# A helical minibinder against a bacterial N-acetyltransferase

The starting design was a 76-residue minibinder that laid two helices across the surface of a bacterial N-acetyltransferase.

Target sequence: MEEAIIRPARESDLPQIHAIYNDAVLTTTATWDYEPWPWETRLAWWQEHEADPTCPVFVSEVAGDVAGFAYLSWFRSKIGYRFTREDTIYIDPAYQGKGLARPLLSRAVETARADGMRAVLGVIEASNERSIRLHKGLGFVETARLPATGFKFGRWLDCVYLQLLFPEPGA

Starting binder: MEPRYTPAEYLALLEEAVRDYDAVSRRYAERQKRPVGSEEERRRREEEDARDEAAIRAAKARINQLYREYREAKRQ

Predicted starting complex, target first:
Amino acid sequence: MEEAIIRPARESDLPQIHAIYNDAVLTTTATWDYEPWPWETRLAWWQEHEADPTCPVFVSEVAGDVAGFAYLSWFRSKIGYRFTREDTIYIDPAYQGKGLARPLLSRAVETARADGMRAVLGVIEASNERSIRLHKGLGFVETARLPATGFKFGRWLDCVYLQLLFPEPGA
Amino acid sequence: MEPRYTPAEYLALLEEAVRDYDAVSRRYAERQKRPVGSEEERRRREEEDARDEAAIRAAKARINQLYREYREAKRQ
């Protein structure tokens, strides 16, 4: 059975989530962190998500492994942003190119829709064409492109904002 | 296939494996922040990088193996 199971994350998934993210820190511009997260930071992150049911974490499980994870966060902390979430998604390189990302991101997006959010934003480094295409395939639209807002691996990085805007309730 | 440890023991082993992974990955990340001046220094850094990259891969593989065994033990 090679089919992926998409489910809410459990605390026991955190060692694999941790390694997926920290590998991305070391080798990609998918995150602009320079330092792998300490384990205590991962635990604090988990507790924050656990405490907020509108910011869930999902995993894609394949053959007993966590193959990827996705989650929602507040876009910005001020209360006026309470109807806007940002998505984050990582797929372990060993599982990339197998169609796992779309169902996983779709689960996070549908949760935001069901929770009454107005919008979900993806904030993506401009050379990450795979992630941009993934988001566009789910109906996200590029709404901003900010040149030279990051720096990593000796080069300047552009930031692309992709937005999925849900219909207003009752409109 | 009988698990070698209890679920609680596997959780402790996983935390230890995570700390081992963190130590190597942090050392690797810190080295990347420093500029490289001479050709000799660049060659030495390449050797250190290769060693740490292999150790990171091994540490990740250990986390993954312990996780799979933990899940089997949880089924018991």

The binder's first helix ran from target P15 and W39, past the helix bearing A19 and D23, to the loop containing E35 and P36. Its second helix followed the target's S12 to D23 stretch and presented lysine and arginine to the acidic target residues D23, E61, D65 and D92.

All structures and effects described here came from computation, not from experiment. Each step made one or more swaps in the reference, the best design up to that point.

## Along both helices

The first step combined A29I and K60Y, and predicted affinity fell sharply. Binder A29 had rested against target P36, while binder K60 had formed salt bridges with target D23 and D92. The variant had no reliable placement on the target. Losing the positive charge or crowding the proline could each have contributed.

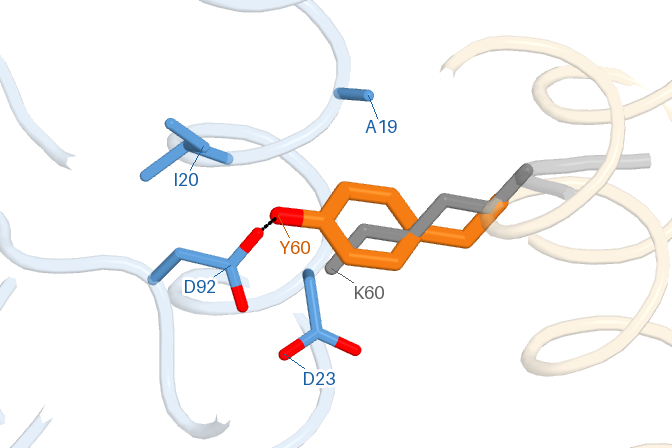
K60Y near target A19, I20, D23 and D92, with the old side chain gray, the new one orange and target residues blue. These views use one predicted model apiece and draw its polar contacts as dashes; some don't hold up in repeat predictions, and the text doesn't count them.

Y67F, tried alone, ranked far worse. The binder's tyrosine had hydrogen-bonded to target D13 and lain against Q16, G64 and V66. Phenylalanine kept the ring without its hydroxyl, and the complex could no longer be modelled with confidence. A wholly nonpolar ring may have been a poor neighbour for the aspartate.

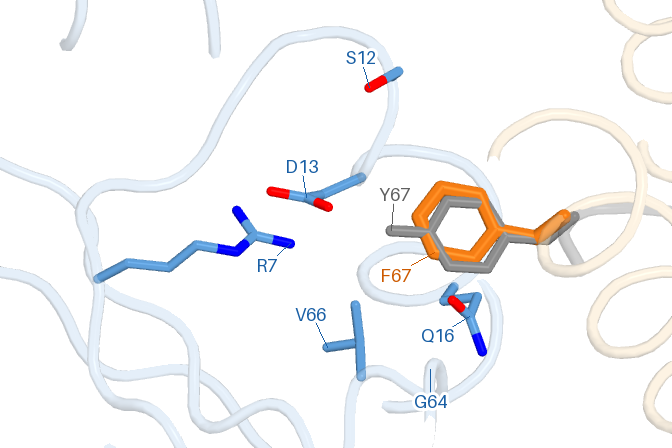
Y67F among target R7, S12, D13, Q16, G64 and V66.

With V18A, the modelled interaction got weaker. Binder V18 had touched target P15 and W39, both good hydrophobic partners. The smaller alanine may have left this patch underfilled, although the pose was too uncertain to tell.

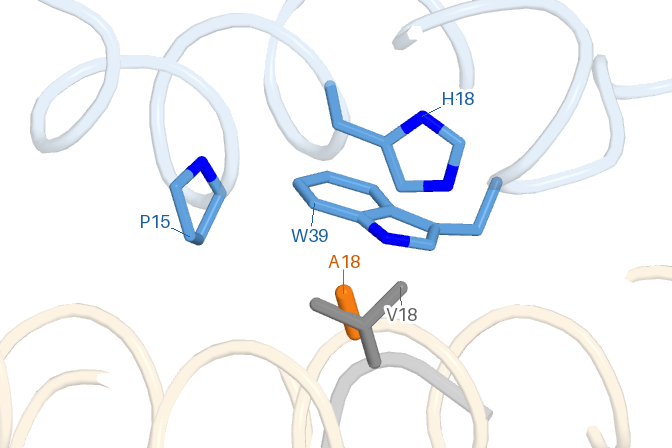
V18A beside target P15, H18 and W39.

Pairing E30L with Y67M left predicted affinity about the same. Binder L30 removed a negative charge near target E35 but only grazed that residue. Binder M67 gave up the hydrogen bond to target D13 and settled against P15 and Q16. Meanwhile, binder R26 paired with target E35, and binder R71 switched from target E61 to D13. The tyrosine hydroxyl was therefore dispensable in this setting, perhaps because other contacts compensated. The starting design remained the reference.

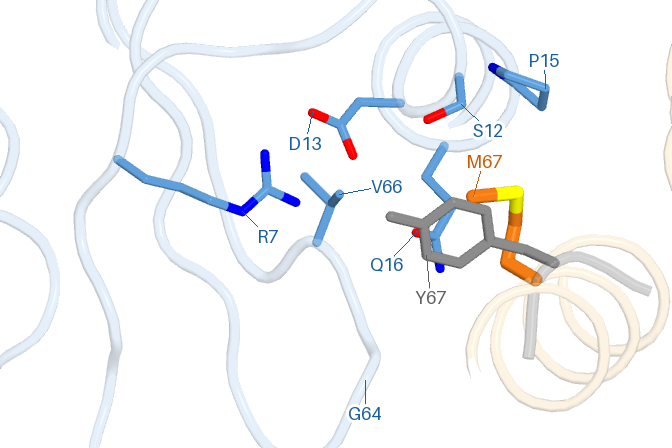
Y67M with target S12, D13, P15, Q16, G64 and V66.

## The second helix and its acidic neighbours

K60A together with R71K made the modelled interaction much weaker, and no dependable pose emerged. Alanine could not replace binder K60's salt bridges to target D23 and D92. Lysine at binder position 71 kept the charge that had paired with target E61, but with less reach and hydrogen-bonding capacity than arginine. Either swap could have been costly.

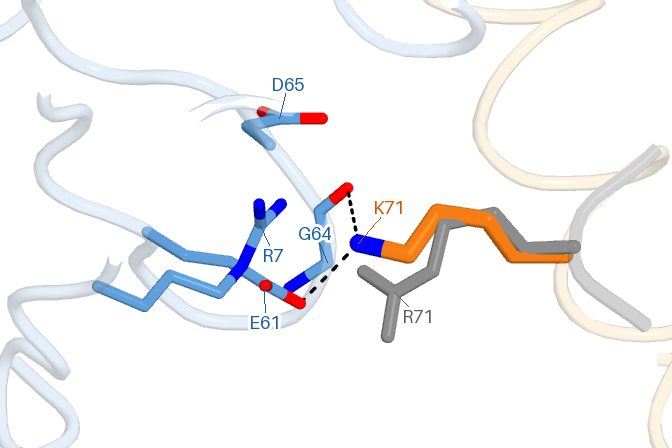
R71K near target R7, E61, G64 and D65.

Predicted affinity rose with N64K. Binder N64 had hydrogen-bonded to target Q16, whereas the longer, positive lysine reached target D92 and formed a salt bridge. Binder Y21 also gained contact with target H18. The new charge pair plausibly suited this acidic area, and the variant became the reference.

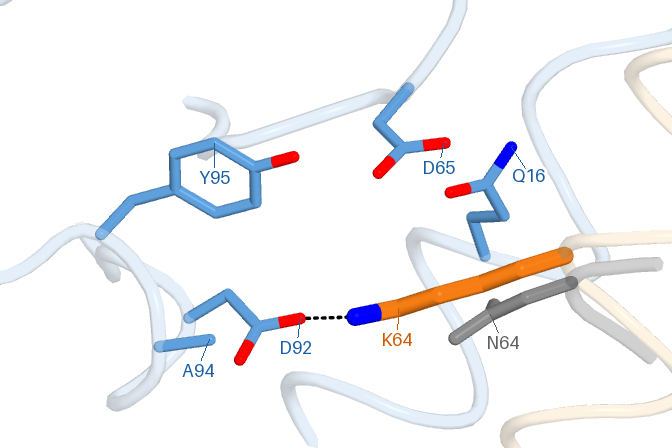
N64K with target Q16, D65, D92, A94 and Y95.

## The middle of the interface

The next step, Y21S, ranked worse. Binder Y21 had covered target H18, A19 and N22 and hydrogen-bonded to D23 and the nearby backbone. Serine made no lasting contact, presumably because it was too short. Binder D22 also lost its hydrogen bond to the backbone of target W39, and a new contact between binder S25 and target P36 did not make up the difference.

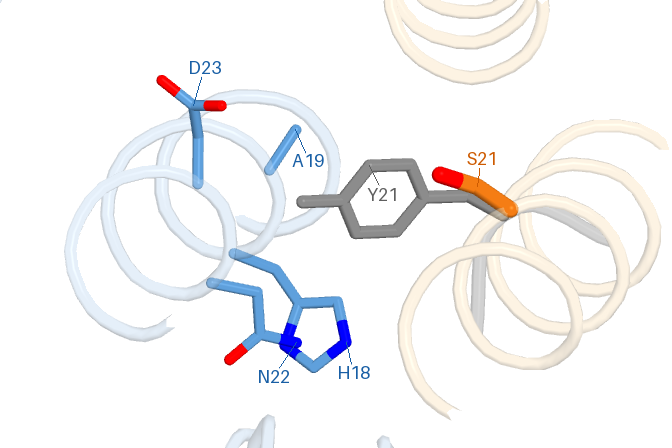
Y21S opposite target H18, A19, N22 and D23.

A29V, K64F and E72D came together, and the modelled interaction got stronger. Binder V29 stayed against target P36, and binder position 72 had no stable target contact before or after. Binder F64 traded the salt bridge with target D92 for packing against Q16, I20 and D65. Binder I56 and I63 gained contact with target L26 and Q16, respectively, while binder Y21 lost some of its packing and hydrogen bonding. Burying the phenyl ring was a plausible benefit, but no swap was isolated. All three entered the reference.

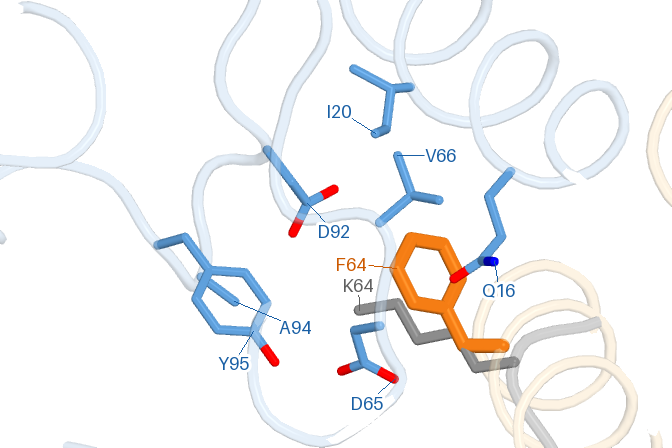
K64F among target Q16, I20, D65, V66 and D92.

Predicted affinity fell steeply with Y21R and R71Y, which left the binder's placement uncertain. Binder Y21 had lain over target A19 and N22, and binder R71 had paired with target E61, though close to the positive R10. The swaps removed both an aromatic surface and a salt bridge, so their costs could not be separated.

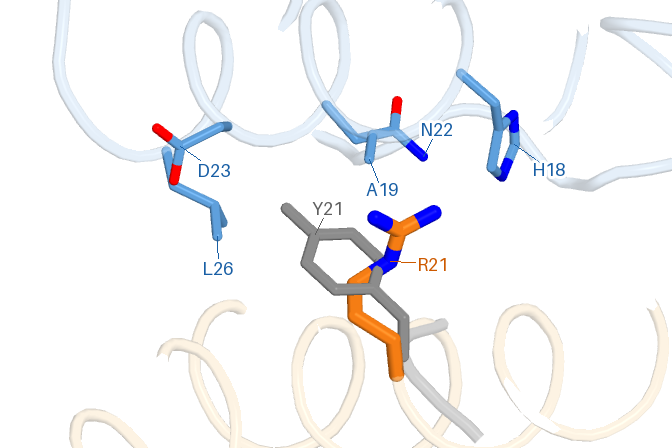
Y21R, laid onto the earlier design's pose, near target H18, A19, N22, D23 and L26.

## Around target W39 and the flanking loops

R19A with R68E ranked far worse. In the reference, binder R19 formed a salt bridge with target E40, and binder R68 with target D65. Alanine removed one charge, and glutamate reversed the other beside an aspartate. Lost attraction and added repulsion were both plausible, but there was no trustworthy pose to inspect.

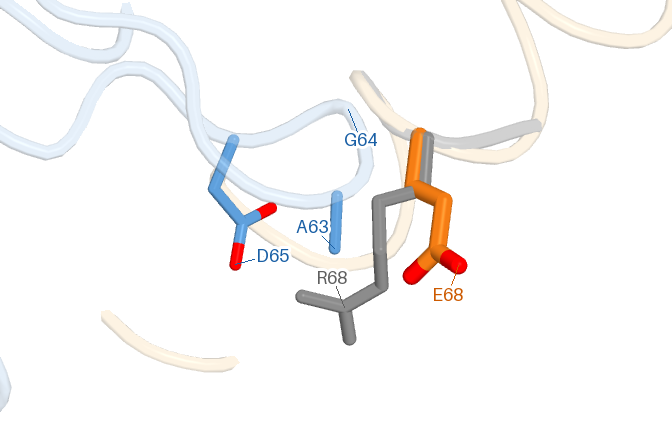
R68E beside target A63, G64 and D65.

V18A returned alongside R26F, and predicted affinity rose. Binder A18 kept contact with target W39 but let go of P15 and H18. Binder R26 had only brushed target P38, whereas F26 lay against both P36 and P38, and aromatic rings often stack well on prolines. Binder E15 and R19 also closed onto target W39, and binder L11 reached target S12. Since V18A alone had ranked worse in an earlier background, F26 was the likelier contributor, though it was never tested alone. Both swaps were carried forward.

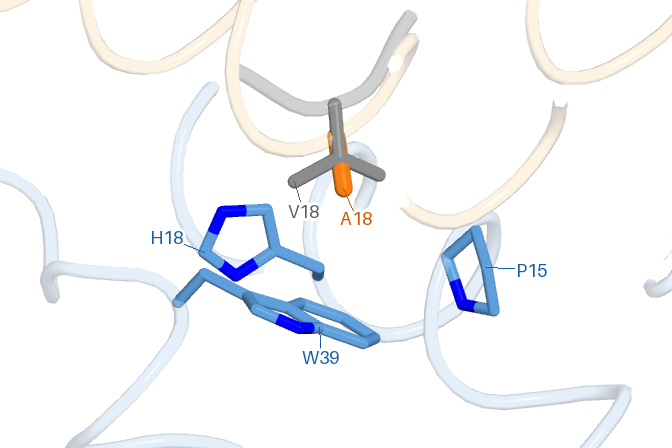
V18A facing target P15, H18 and W39.

## The ends of the contact surface

The modelled interaction became far weaker with K33F. Binder F33 touched target Y34, but the lysine's salt bridge to target E35 was gone, as was binder D22's contact with target P38. This loop appeared to favor a complementary charge over another ring.

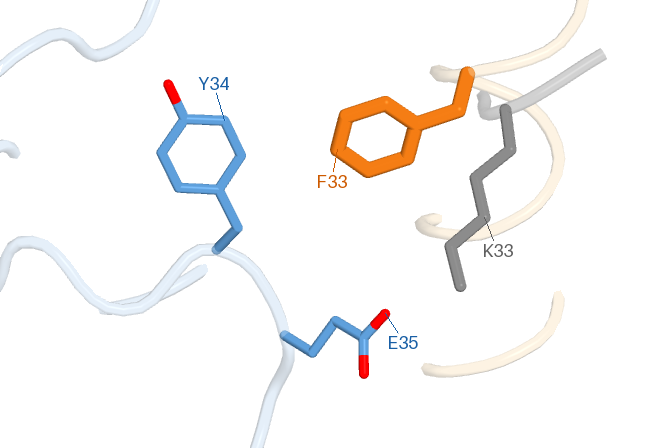
K33F next to target Y34 and E35.

Y70L ranked much worse. Binder Y70 had rested on target S12, which leucine scarcely reached. Binder Y67 gained contact with target V66, but distant binder F26 came away from target P36 and P38. The tyrosine may have helped seat the whole binder, since its small local contact hardly explained so large a loss.

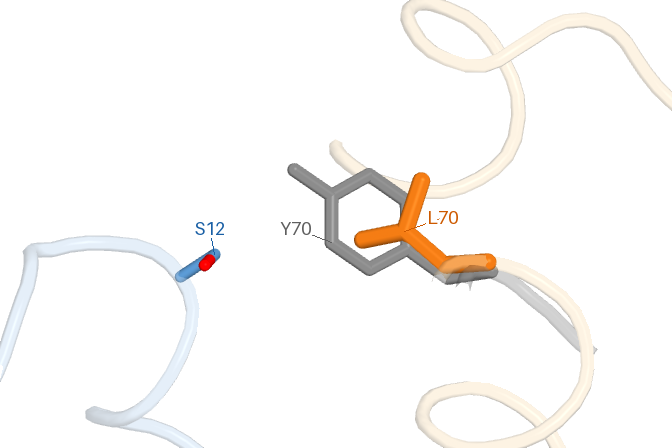
Y70L beside target S12.

## Polar contacts near target W39 and E61

D22I combined with R71H sent predicted affinity sharply down, with no convincing complex. Binder D22 had hydrogen-bonded to target H18 and the W39 backbone, despite sitting near the negative E40. An isoleucine side chain could make neither bond. Histidine, shorter and usually neutral, was also unlikely to preserve binder R71's salt bridge with target E61. Either loss might have dominated.

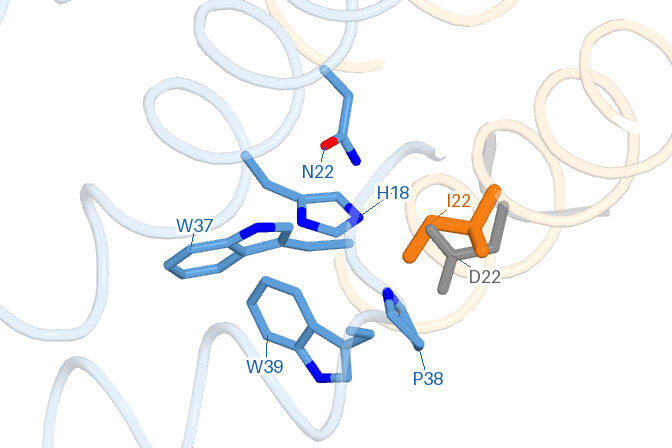
D22I, laid onto the earlier design's pose, among target H18, N22, W37, P38 and W39.

R19Y ranked about level with the reference. Like the arginine, binder Y19 lay against target W39, and it replaced the salt bridge to target E40 with packing and a hydrogen bond. The two arrangements seemed roughly equivalent, and the reference kept R19.

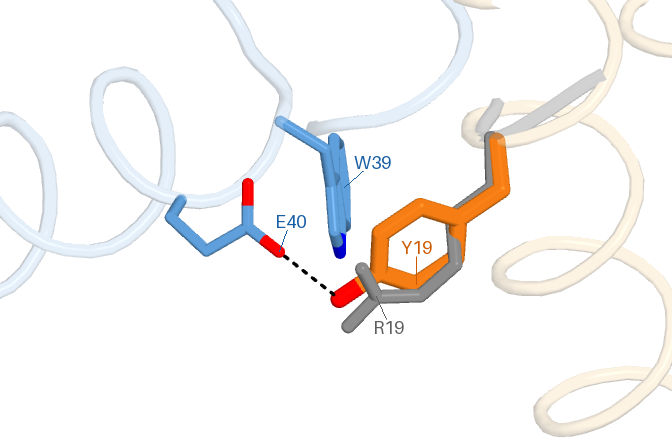
R19Y with target W39 and E40.

## What this target wants from a binder

The best design carried V18A, R26F, A29V, N64F and E72D. It ranked far better than the start, and its interface was predicted with confidence.

Final binder: MEPRYTPAEYLALLEEAARDYDAVSFRYVERQKRPVGSEEERRRREEEDARDEAAIRAAKARIFQLYREYRDAKRQ

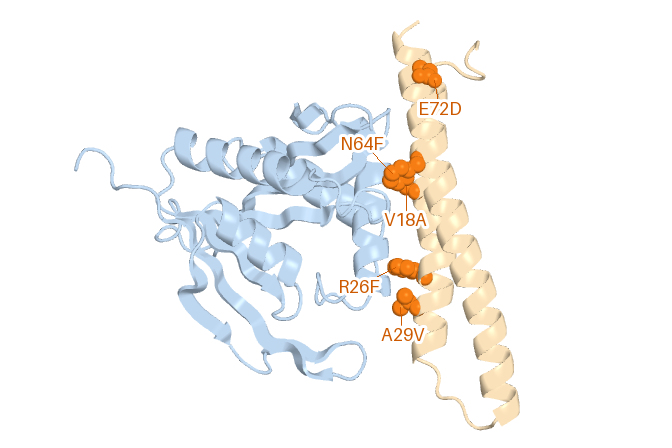
The final complex, with the target pale blue, the binder pale orange and side chains that differ from the start as orange spheres.

The predictions favored nonpolar cover for the target's prolines and helical face: binder F26 and V29 by target P36 and P38, and binder F64 over target Q16 and I20. These arrived in combined swaps, so their individual worth remained uncertain. Lysine at binder position 64 also ranked above asparagine.

Single swaps supported tyrosine at binder positions 21, 67 and 70, facing target A19 to D23, D13 and S12, respectively, and lysine at binder position 33 opposite target E35. Binder position 19 accepted arginine or tyrosine, each able to cover target W39 and engage E40. Methionine at binder position 67 and alanine at 18 were tolerated only alongside other swaps.

With less certainty, the predictions favored keeping binder K60, R68 and R71 against the target's acidic residues, and binder D22 for its hydrogen bonds to target H18 and W39. The main things to avoid were shrinking the contacting tyrosines, placing a negative charge opposite a target acid, and giving up a salt bridge without gaining substantial packing in return.